# A nanobody against Magelona berkeleyi hemerythrin

The starting design was a nanobody that set its three CDR loops against a largely helical face of hemerythrin from Magelona berkeleyi. None of the binders described here was made or assayed; structures and binding effects alike were predicted.

Target sequence: MPSYKCPEPYVWDCSFRTFYQQIDEDHKGLFLATFTVAAFPFSKSALKNLNAVMIQHFVNEENIMKRAEYVGFPEHKKIHDEFLAKLAGFSCPVGQGDIDFAKQWLVDHVKNIDFKYKRQL

Starting design: EVQLVESGGGLVQAGDSLRLSCTASGRTSSIILMAWFRQAPGKEREFVSVINPVFDVTDYADSVRGRFSISADSAKNTVYLQMNSLKPEDTAVYYCAVQTGFYDRGTRKLEHYSHWGQGTQVTVSS

A model of the two together, with the target as the first chain:
Amino acid sequence: MPSYKCPEPYVWDCSFRTFYQQIDEDHKGLFLATFTVAAFPFSKSALKNLNAVMIQHFVNEENIMKRAEYVGFPEHKKIHDEFLAKLAGFSCPVGQGDIDFAKQWLVDHVKNIDFKYKRQL
Amino acid sequence: EVQLVESGGGLVQAGDSLRLSCTASGRTSSIILMAWFRQAPGKEREFVSVINPVFDVTDYADSVRGRFSISADSAKNTVYLQMNSLKPEDTAVYYCAVQTGFYDRGTRKLEHYSHWGQGTQVTVSS
Repeated sequence: MPSYKCPEPYVWDCSFRTFYQQIDEDHKGLFLATFTVAAFPFSKSALKNLNAVMIQHFVNEENIMKRAEYVGFPEHKKIHDEFLAKLAGFSCPVGQGDIDFAKQWLVDHVKNIDFKYKRQL
Repeated sequence: EVQLVESGGGLVQAGDSLRLSCTASGRTSSIILMAWFRQAPGKEREFVSVINPVFDVTDYADSVRGRFSISADSAKNTVYLQMNSLKPEDTAVYYCAVQTGFYDRGTRKLEHYSHWGQGTQVTVSS
């Protein structure tokens, strides 16, 4: 799977558009929540917020995939569950390596994994 | 450009409370973080508190933690600093500041704040 360049500044832009309004709005929030951990690495509330918005987004996205009977849903959910497990292992202060991992994962997930469902939901 | 106007400073006695306000105008959609700094006579400007107003994620200098509370009203582009249990050592000019850039681990660093208010004087008598 290719690795995509993280945007600078780290903010959602049109290259990440899936053309599903709820998903695209969720993704904007994920970029901001990830940056917020990067800005506030000592904040337990920032990390808790990132976990919460990620879980809610995965629930929303998975429900959309299920309603559409998207054939890729089981593998997509497995990827989501694996990332939530990694994120649950983060602790404050969040190290730069974990921050960089989360930033890169989100970019690559949207463009490599989420883009597979374009026009199928 | 972003413009910041502080208000609410004044003279109070030790143990009193004050609430500072800072209203942003101009290109407010560029604001990422809003913060308070303070500068006592003869001292360097120091970090007091910061908020990410979208998620209400906050941080505080140790000297004010538990006594001061930062909050935001995004509809009014306004940040507040509730200062309780004031001490003479809280005497300073209080400055509102904003970040419009994205900086890892940069919430307390003066050099990352691009726009500043003119400040409001808080004086706490013993």

Residues were numbered sequentially along each chain, without an antibody numbering scheme. Target Phe40 lay among binder Leu33, Val50, Asn52, Val57, Asp59 and Thr107, while target Phe35 met binder Ile32 and Phe102. In CDR2, Val54 and Phe55 covered target Leu32. In CDR3, Asp104 formed a salt bridge with target Lys103, and Arg105 made a main-chain hydrogen bond with target Ala38.

Each mutant was built from the best design so far, called the reference, and its substitutions were carried forward only if predicted binding improved.

## In and around the Phe35 and Phe40 contacts

The CDR2 substitution I51Y made predicted affinity fall sharply. Binder Ile51 had no lasting contact with the target, and the mutant could not be placed reliably, so contacts offered no explanation. A bulky tyrosine may have disturbed the packing that supported the loop.

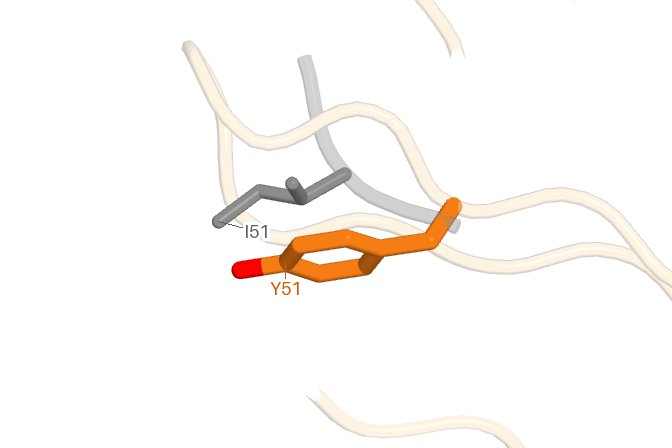
The I51Y site, with the old side chain gray and the new one orange; target residues, blue in other close-ups, were too distant to draw. Only one of the repeated predictions is pictured each time, with dashes for its possible hydrogen bonds; the text counts only contacts that most of the models share.

In CDR1, I32W was predicted to impair binding. Isoleucine had rested on target Phe35, and tryptophan spread over target Leu32 and Thr36 as well. However, binder Arg105 lost its main-chain bond to target Ala38, suggesting that accommodating the large ring displaced CDR3.

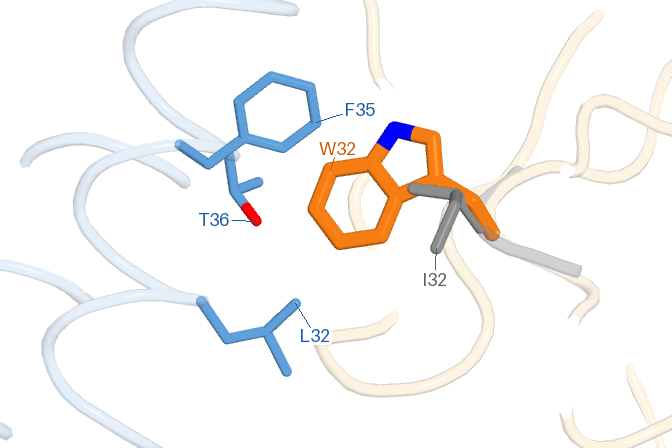
I32W beside target Leu32, Phe35 and Thr36.

Predicted affinity fell with Q99S in CDR3. Neither glutamine nor serine engaged the target consistently, which left the cause unclear, although an effect on loop shape was possible.

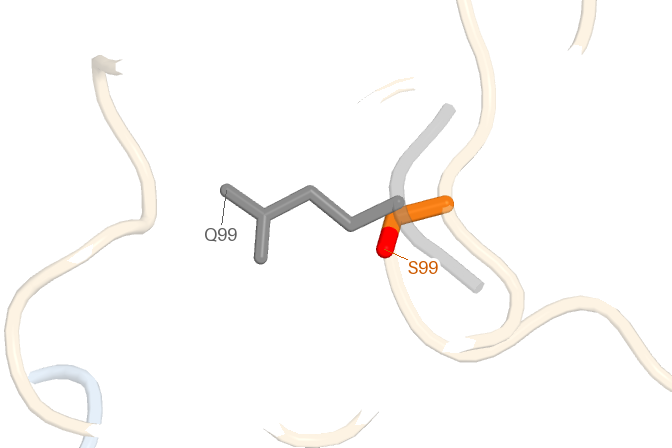
The Q99S site, with no target residue near enough to draw.

T107F, further along CDR3, was predicted to impair binding severely. Threonine had fitted against target Ala39 and Phe40, whereas the phenylalanine mutant had no dependable binding arrangement. The space probably could not hold an aromatic ring.

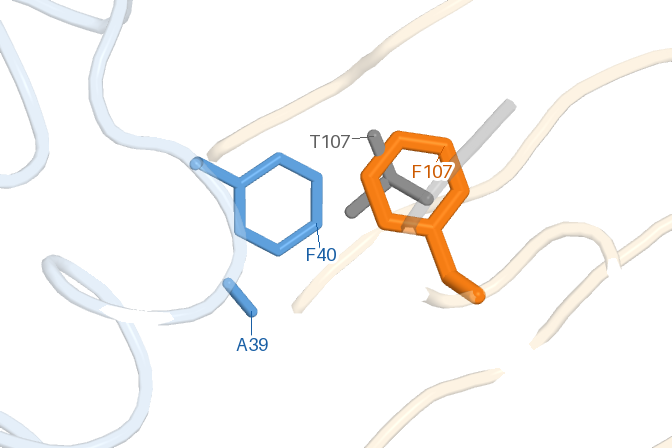
T107F with target Ala39 and Phe40.

## CDR3 and the target loop at Pro9

Combining I32L in CDR1 with F102D and L110R in CDR3 brought a large fall in predicted affinity. The new leucine kept target Phe35 and added Val11, and binder Leu33 also reached Phe35. Binder Phe102 had covered target Pro9, Val11 and Phe35, but aspartate only grazed Pro9. Binder Arg105 lost its contacts with target Ala38, Pro41 and Val94, while position 110 made no stable contact before or after. No single substitution could be blamed.

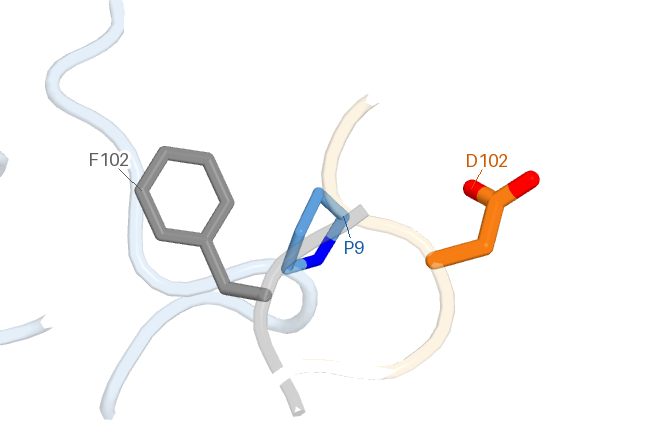
F102D near target Pro9, with the old binder laid onto the new pose.

A mutant carrying V57W in CDR2 with F102I and D104N in CDR3 was predicted to bind far more weakly. Binder Val57 had nestled against target Thr36, Phe40 and Ala46, where tryptophan might have been crowded. The other substitutions removed the ring beside target Pro9 and the charge paired with target Lys103. Without a reliable model of the complex, their effects remained conjecture.

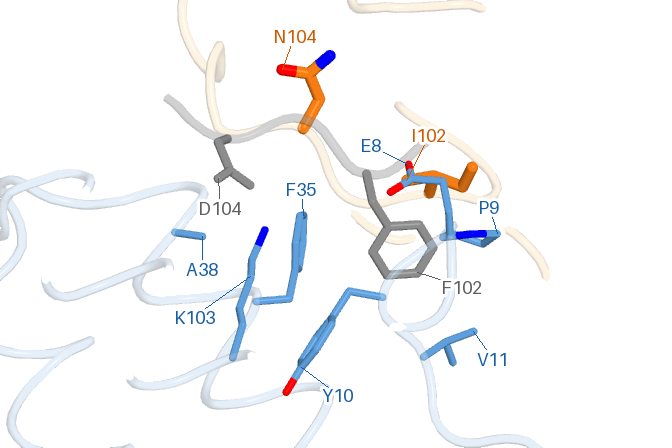
F102I and D104N laid onto the earlier design's pose, near target Pro9, Val11, Phe35, Ala38 and Lys103.

## CDR2 on the helices and CDR3 at Lys103

With N52E in CDR2, predicted affinity rose, and this mutant became the reference. Asparagine had hydrogen-bonded to target Thr36 and touched Phe40. Glutamate lay against both without that hydrogen bond, and binder Phe55 gained contact with target Val53. No salt bridge appeared, so the benefit plausibly came from the longer side chain, whose methylene groups offered packing surface behind a polar tip.

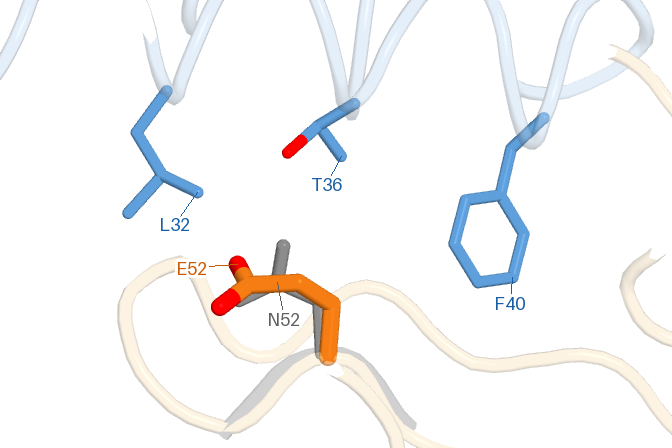
N52E with target Leu32, Thr36 and Phe40.

The CDR3 substitution D104S lowered predicted affinity. Aspartate had touched target Ala38 and paired with Lys103, whereas the short, neutral serine held no persistent contact. Binder Arg105 also let go of target Ala38, Pro41 and Val94. A new contact between binder Glu52 and target Leu32 evidently did not compensate.

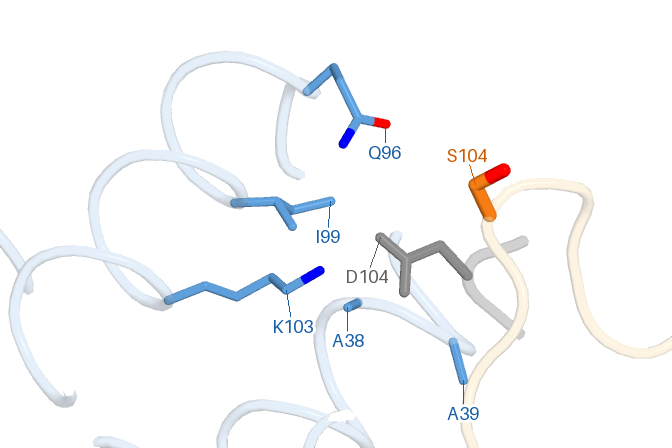
D104S among target Ala38, Ala39, Gln96, Ile99 and Lys103.

Enlarging a CDR2 ring through F55W was predicted to impair binding. Phenylalanine had lain against target Leu32, Ala33, Asn49 and Val53, with a hydrogen bond from its backbone to Asn49. Tryptophan lost that bond and the Ala33 contact, suggesting that the smaller ring fitted better between the helices.

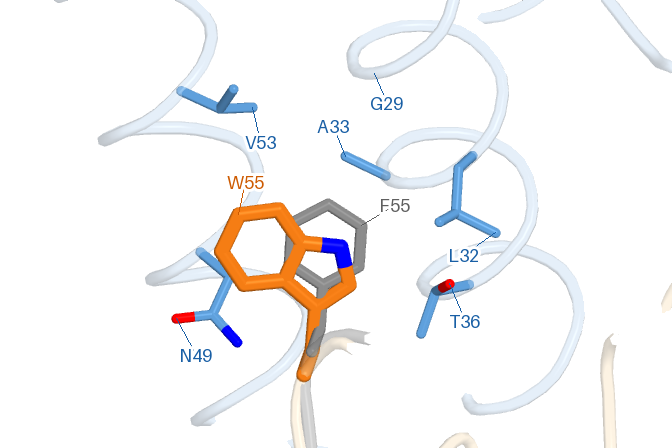
F55W with target Leu32, Ala33, Asn49 and Val53 among its neighbours.

Predicted affinity dropped steeply when E52S and F55M in CDR2 were joined by T107H in CDR3. No trustworthy placement emerged. Serine shortened the side chain facing target Thr36 and Phe40, methionine replaced the ring over target Ala33, and histidine added bulk beside target Ala39. Any of these could have contributed.

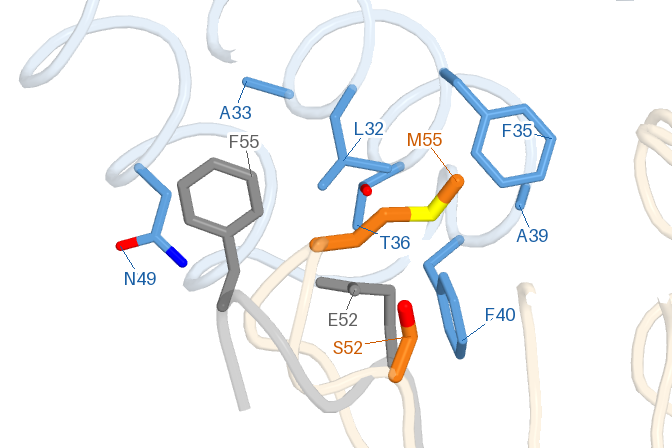
F55M and E52S laid onto the earlier design's pose, near target Leu32, Ala33, Thr36, Phe40 and Asn49.

## Around target Phe35 and Thr36

Made alone in CDR3, F102D was predicted to improve binding, and it joined Glu52 in the reference. The ring's contacts with target Pro9, Val11 and Phe35 gave way to a glancing touch on Pro9, and binder Arg105 lost its hold on target Ala38, Pro41 and Val94. In exchange, binder Ile32 and Glu52 reached target Leu32, and binder Leu33 reached target Phe35.

Removing the ring may have let the other loops settle closer. The earlier setback involving F102D therefore seemed to reflect its companion substitutions or the absence of binder Glu52.

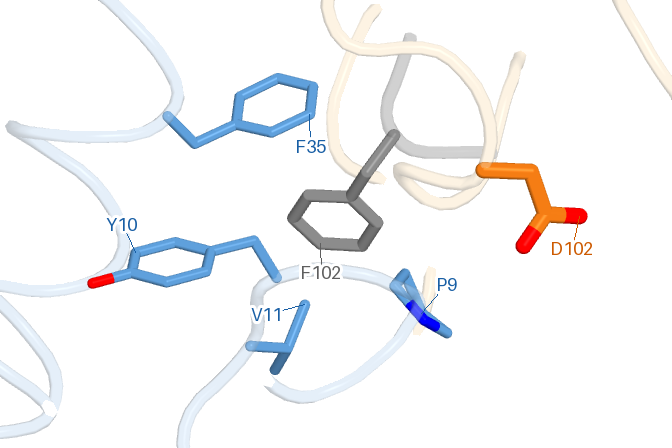
F102D beside target Pro9, Tyr10, Val11 and Phe35.

E52I in CDR2 caused a steep fall in predicted affinity. Glutamate had rested on target Leu32 and Thr36, but the isoleucine mutant could not be positioned with confidence. Hydrophobicity alone apparently did not suffice, and the site may have needed a flexible side chain with a polar end.

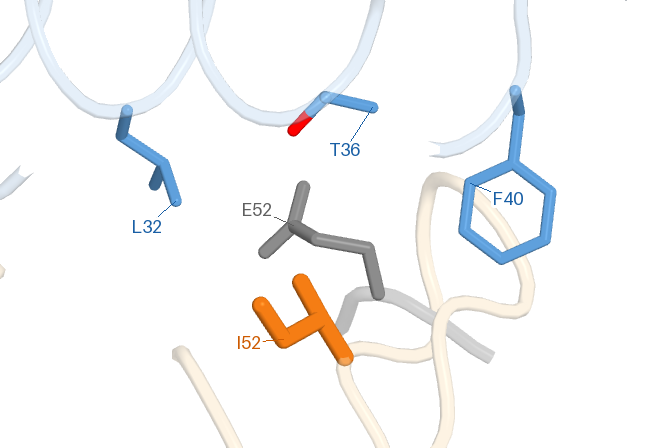
E52I with target Leu32, Thr36 and Phe40.

The CDR3 mutant G101L was predicted to impair binding greatly. Glycine had skimmed target Pro9, Tyr10 and Phe35, and leucine found no regular partner. Binder Thr107 gained target Phe40, but binder Ile32 left target Leu32, and binder Asp104 lost its contact with target Ala38 and its main-chain bond to Ala39. Glycine probably allowed a close approach or a backbone turn that leucine could not.

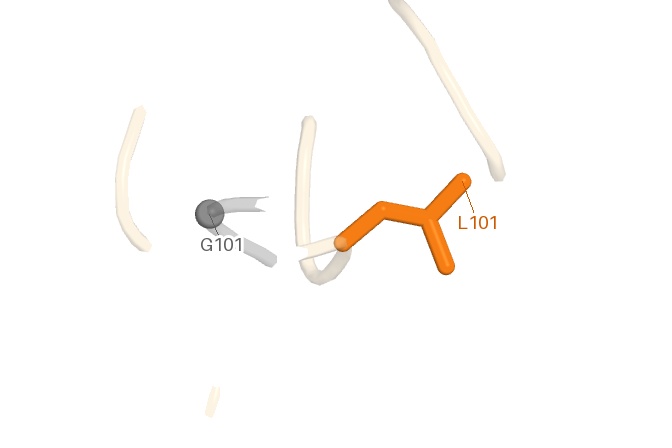
G101L with the old binder laid onto the new pose and no target residue near enough to draw.

Together, I32V, D59E and G101Y, one in each CDR, lowered predicted affinity sharply. Valine kept target Phe35 but not target Leu32, and glutamate preserved the aspartate's contact with target Phe40. Tyrosine reached target Pro9 and Val11, and binder Thr107 gained Phe40. Yet binder Asp104 lost its links to target Ala38, Ala39 and Lys103. The resemblance to G101L pointed to bulk at position 101, without isolating it.

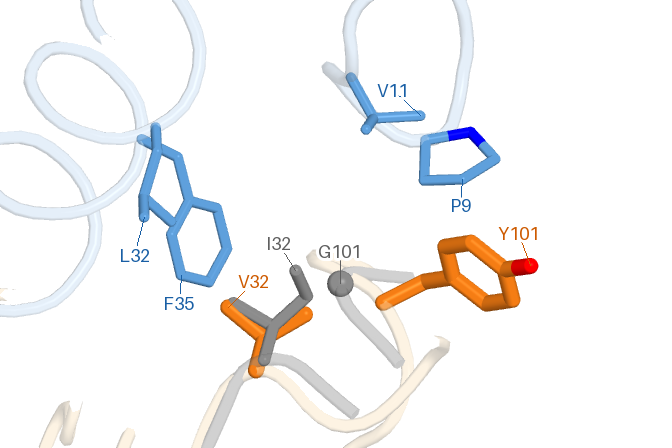
I32V and G101Y with target Pro9, Val11, Leu32 and Phe35.

## CDR1 and the CDR3 contacts at Ala38 to Phe40

Predicted affinity rose with I32L in CDR1 plus R105G and T107V in CDR3, and all three entered the reference. The leucine kept target Phe35 and traded target Leu32 for Pro9 and Val11. Glycine gave up the arginine's hydrogen bond to target Gln96 but restored the main-chain bond to Ala38. Valine, a nonpolar counterpart of threonine, touched target Phe40 as well as Ala39.

Binder Asp102 now lay against target Pro9 and Phe35 and hydrogen-bonded to the Tyr10 backbone, while binder Asp104 released target Phe35, Ala38 and Ala39. The gain could be credited only to the set.

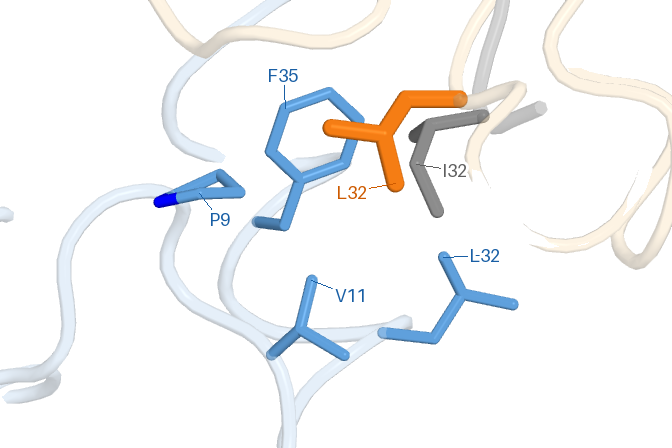
Binder I32L with target Pro9, Val11, Leu32 and Phe35.

V107L in CDR3 was predicted to impair binding. Leucine met target Ala39 and Phe40 as valine had, but binder Asp104 lost its hydrogen bond and packing with target Gln96. The longer side chain may have shifted the loop, at a cost that outweighed moving Asp104 away from the like charge of target Asp100.

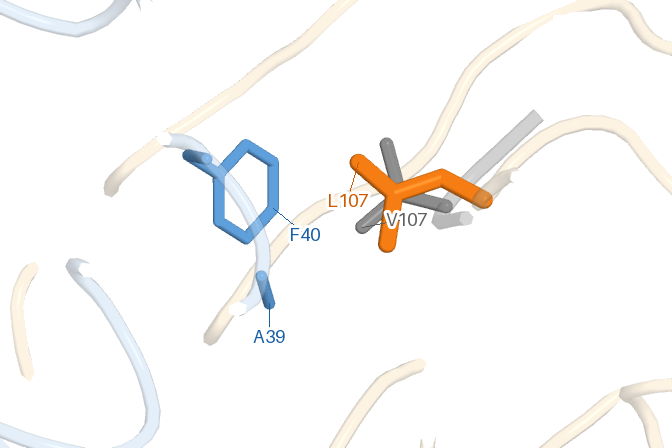
V107L against target Ala39 and Phe40.

## The interface as a whole

The best design carried I32L, N52E, F102D, R105G and T107V. Its predicted affinity stood far above that of the starting design, and its interface was modelled with confidence.

Final design: EVQLVESGGGLVQAGDSLRLSCTASGRTSSILLMAWFRQAPGKEREFVSVIEPVFDVTDYADSVRGRFSISADSAKNTVYLQMNSLKPEDTAVYYCAVQTGDYDGGVRKLEHYSHWGQGTQVTVSS

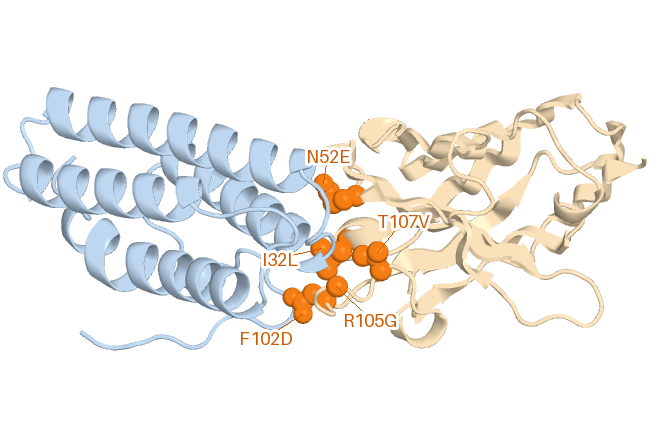
The final complex, with the target pale blue, the binder pale orange and side chains differing from the start shown as orange spheres.

The predictions favored moderately sized nonpolar side chains around the target's phenylalanines: binder Leu32 and Leu33 on Phe35, and binder Leu33, Val50, Val57 and Val107 around Phe40. In CDR2 they preferred glutamate at 52 and phenylalanine at 55. In CDR3 they favored glycine at 101, aspartate at 102 once Glu52 was present, and aspartate at 104 facing target Lys103. Binder Leu32, Gly105 and Val107 were supported as a group.

The predictions disfavored tryptophan at binder positions 32 and 55, bulk at 101 and 107, isoleucine at 52 and loss of the charge at 104. Even positions 51 and 99, which held no lasting target contact, were better left unchanged in the mutants tried.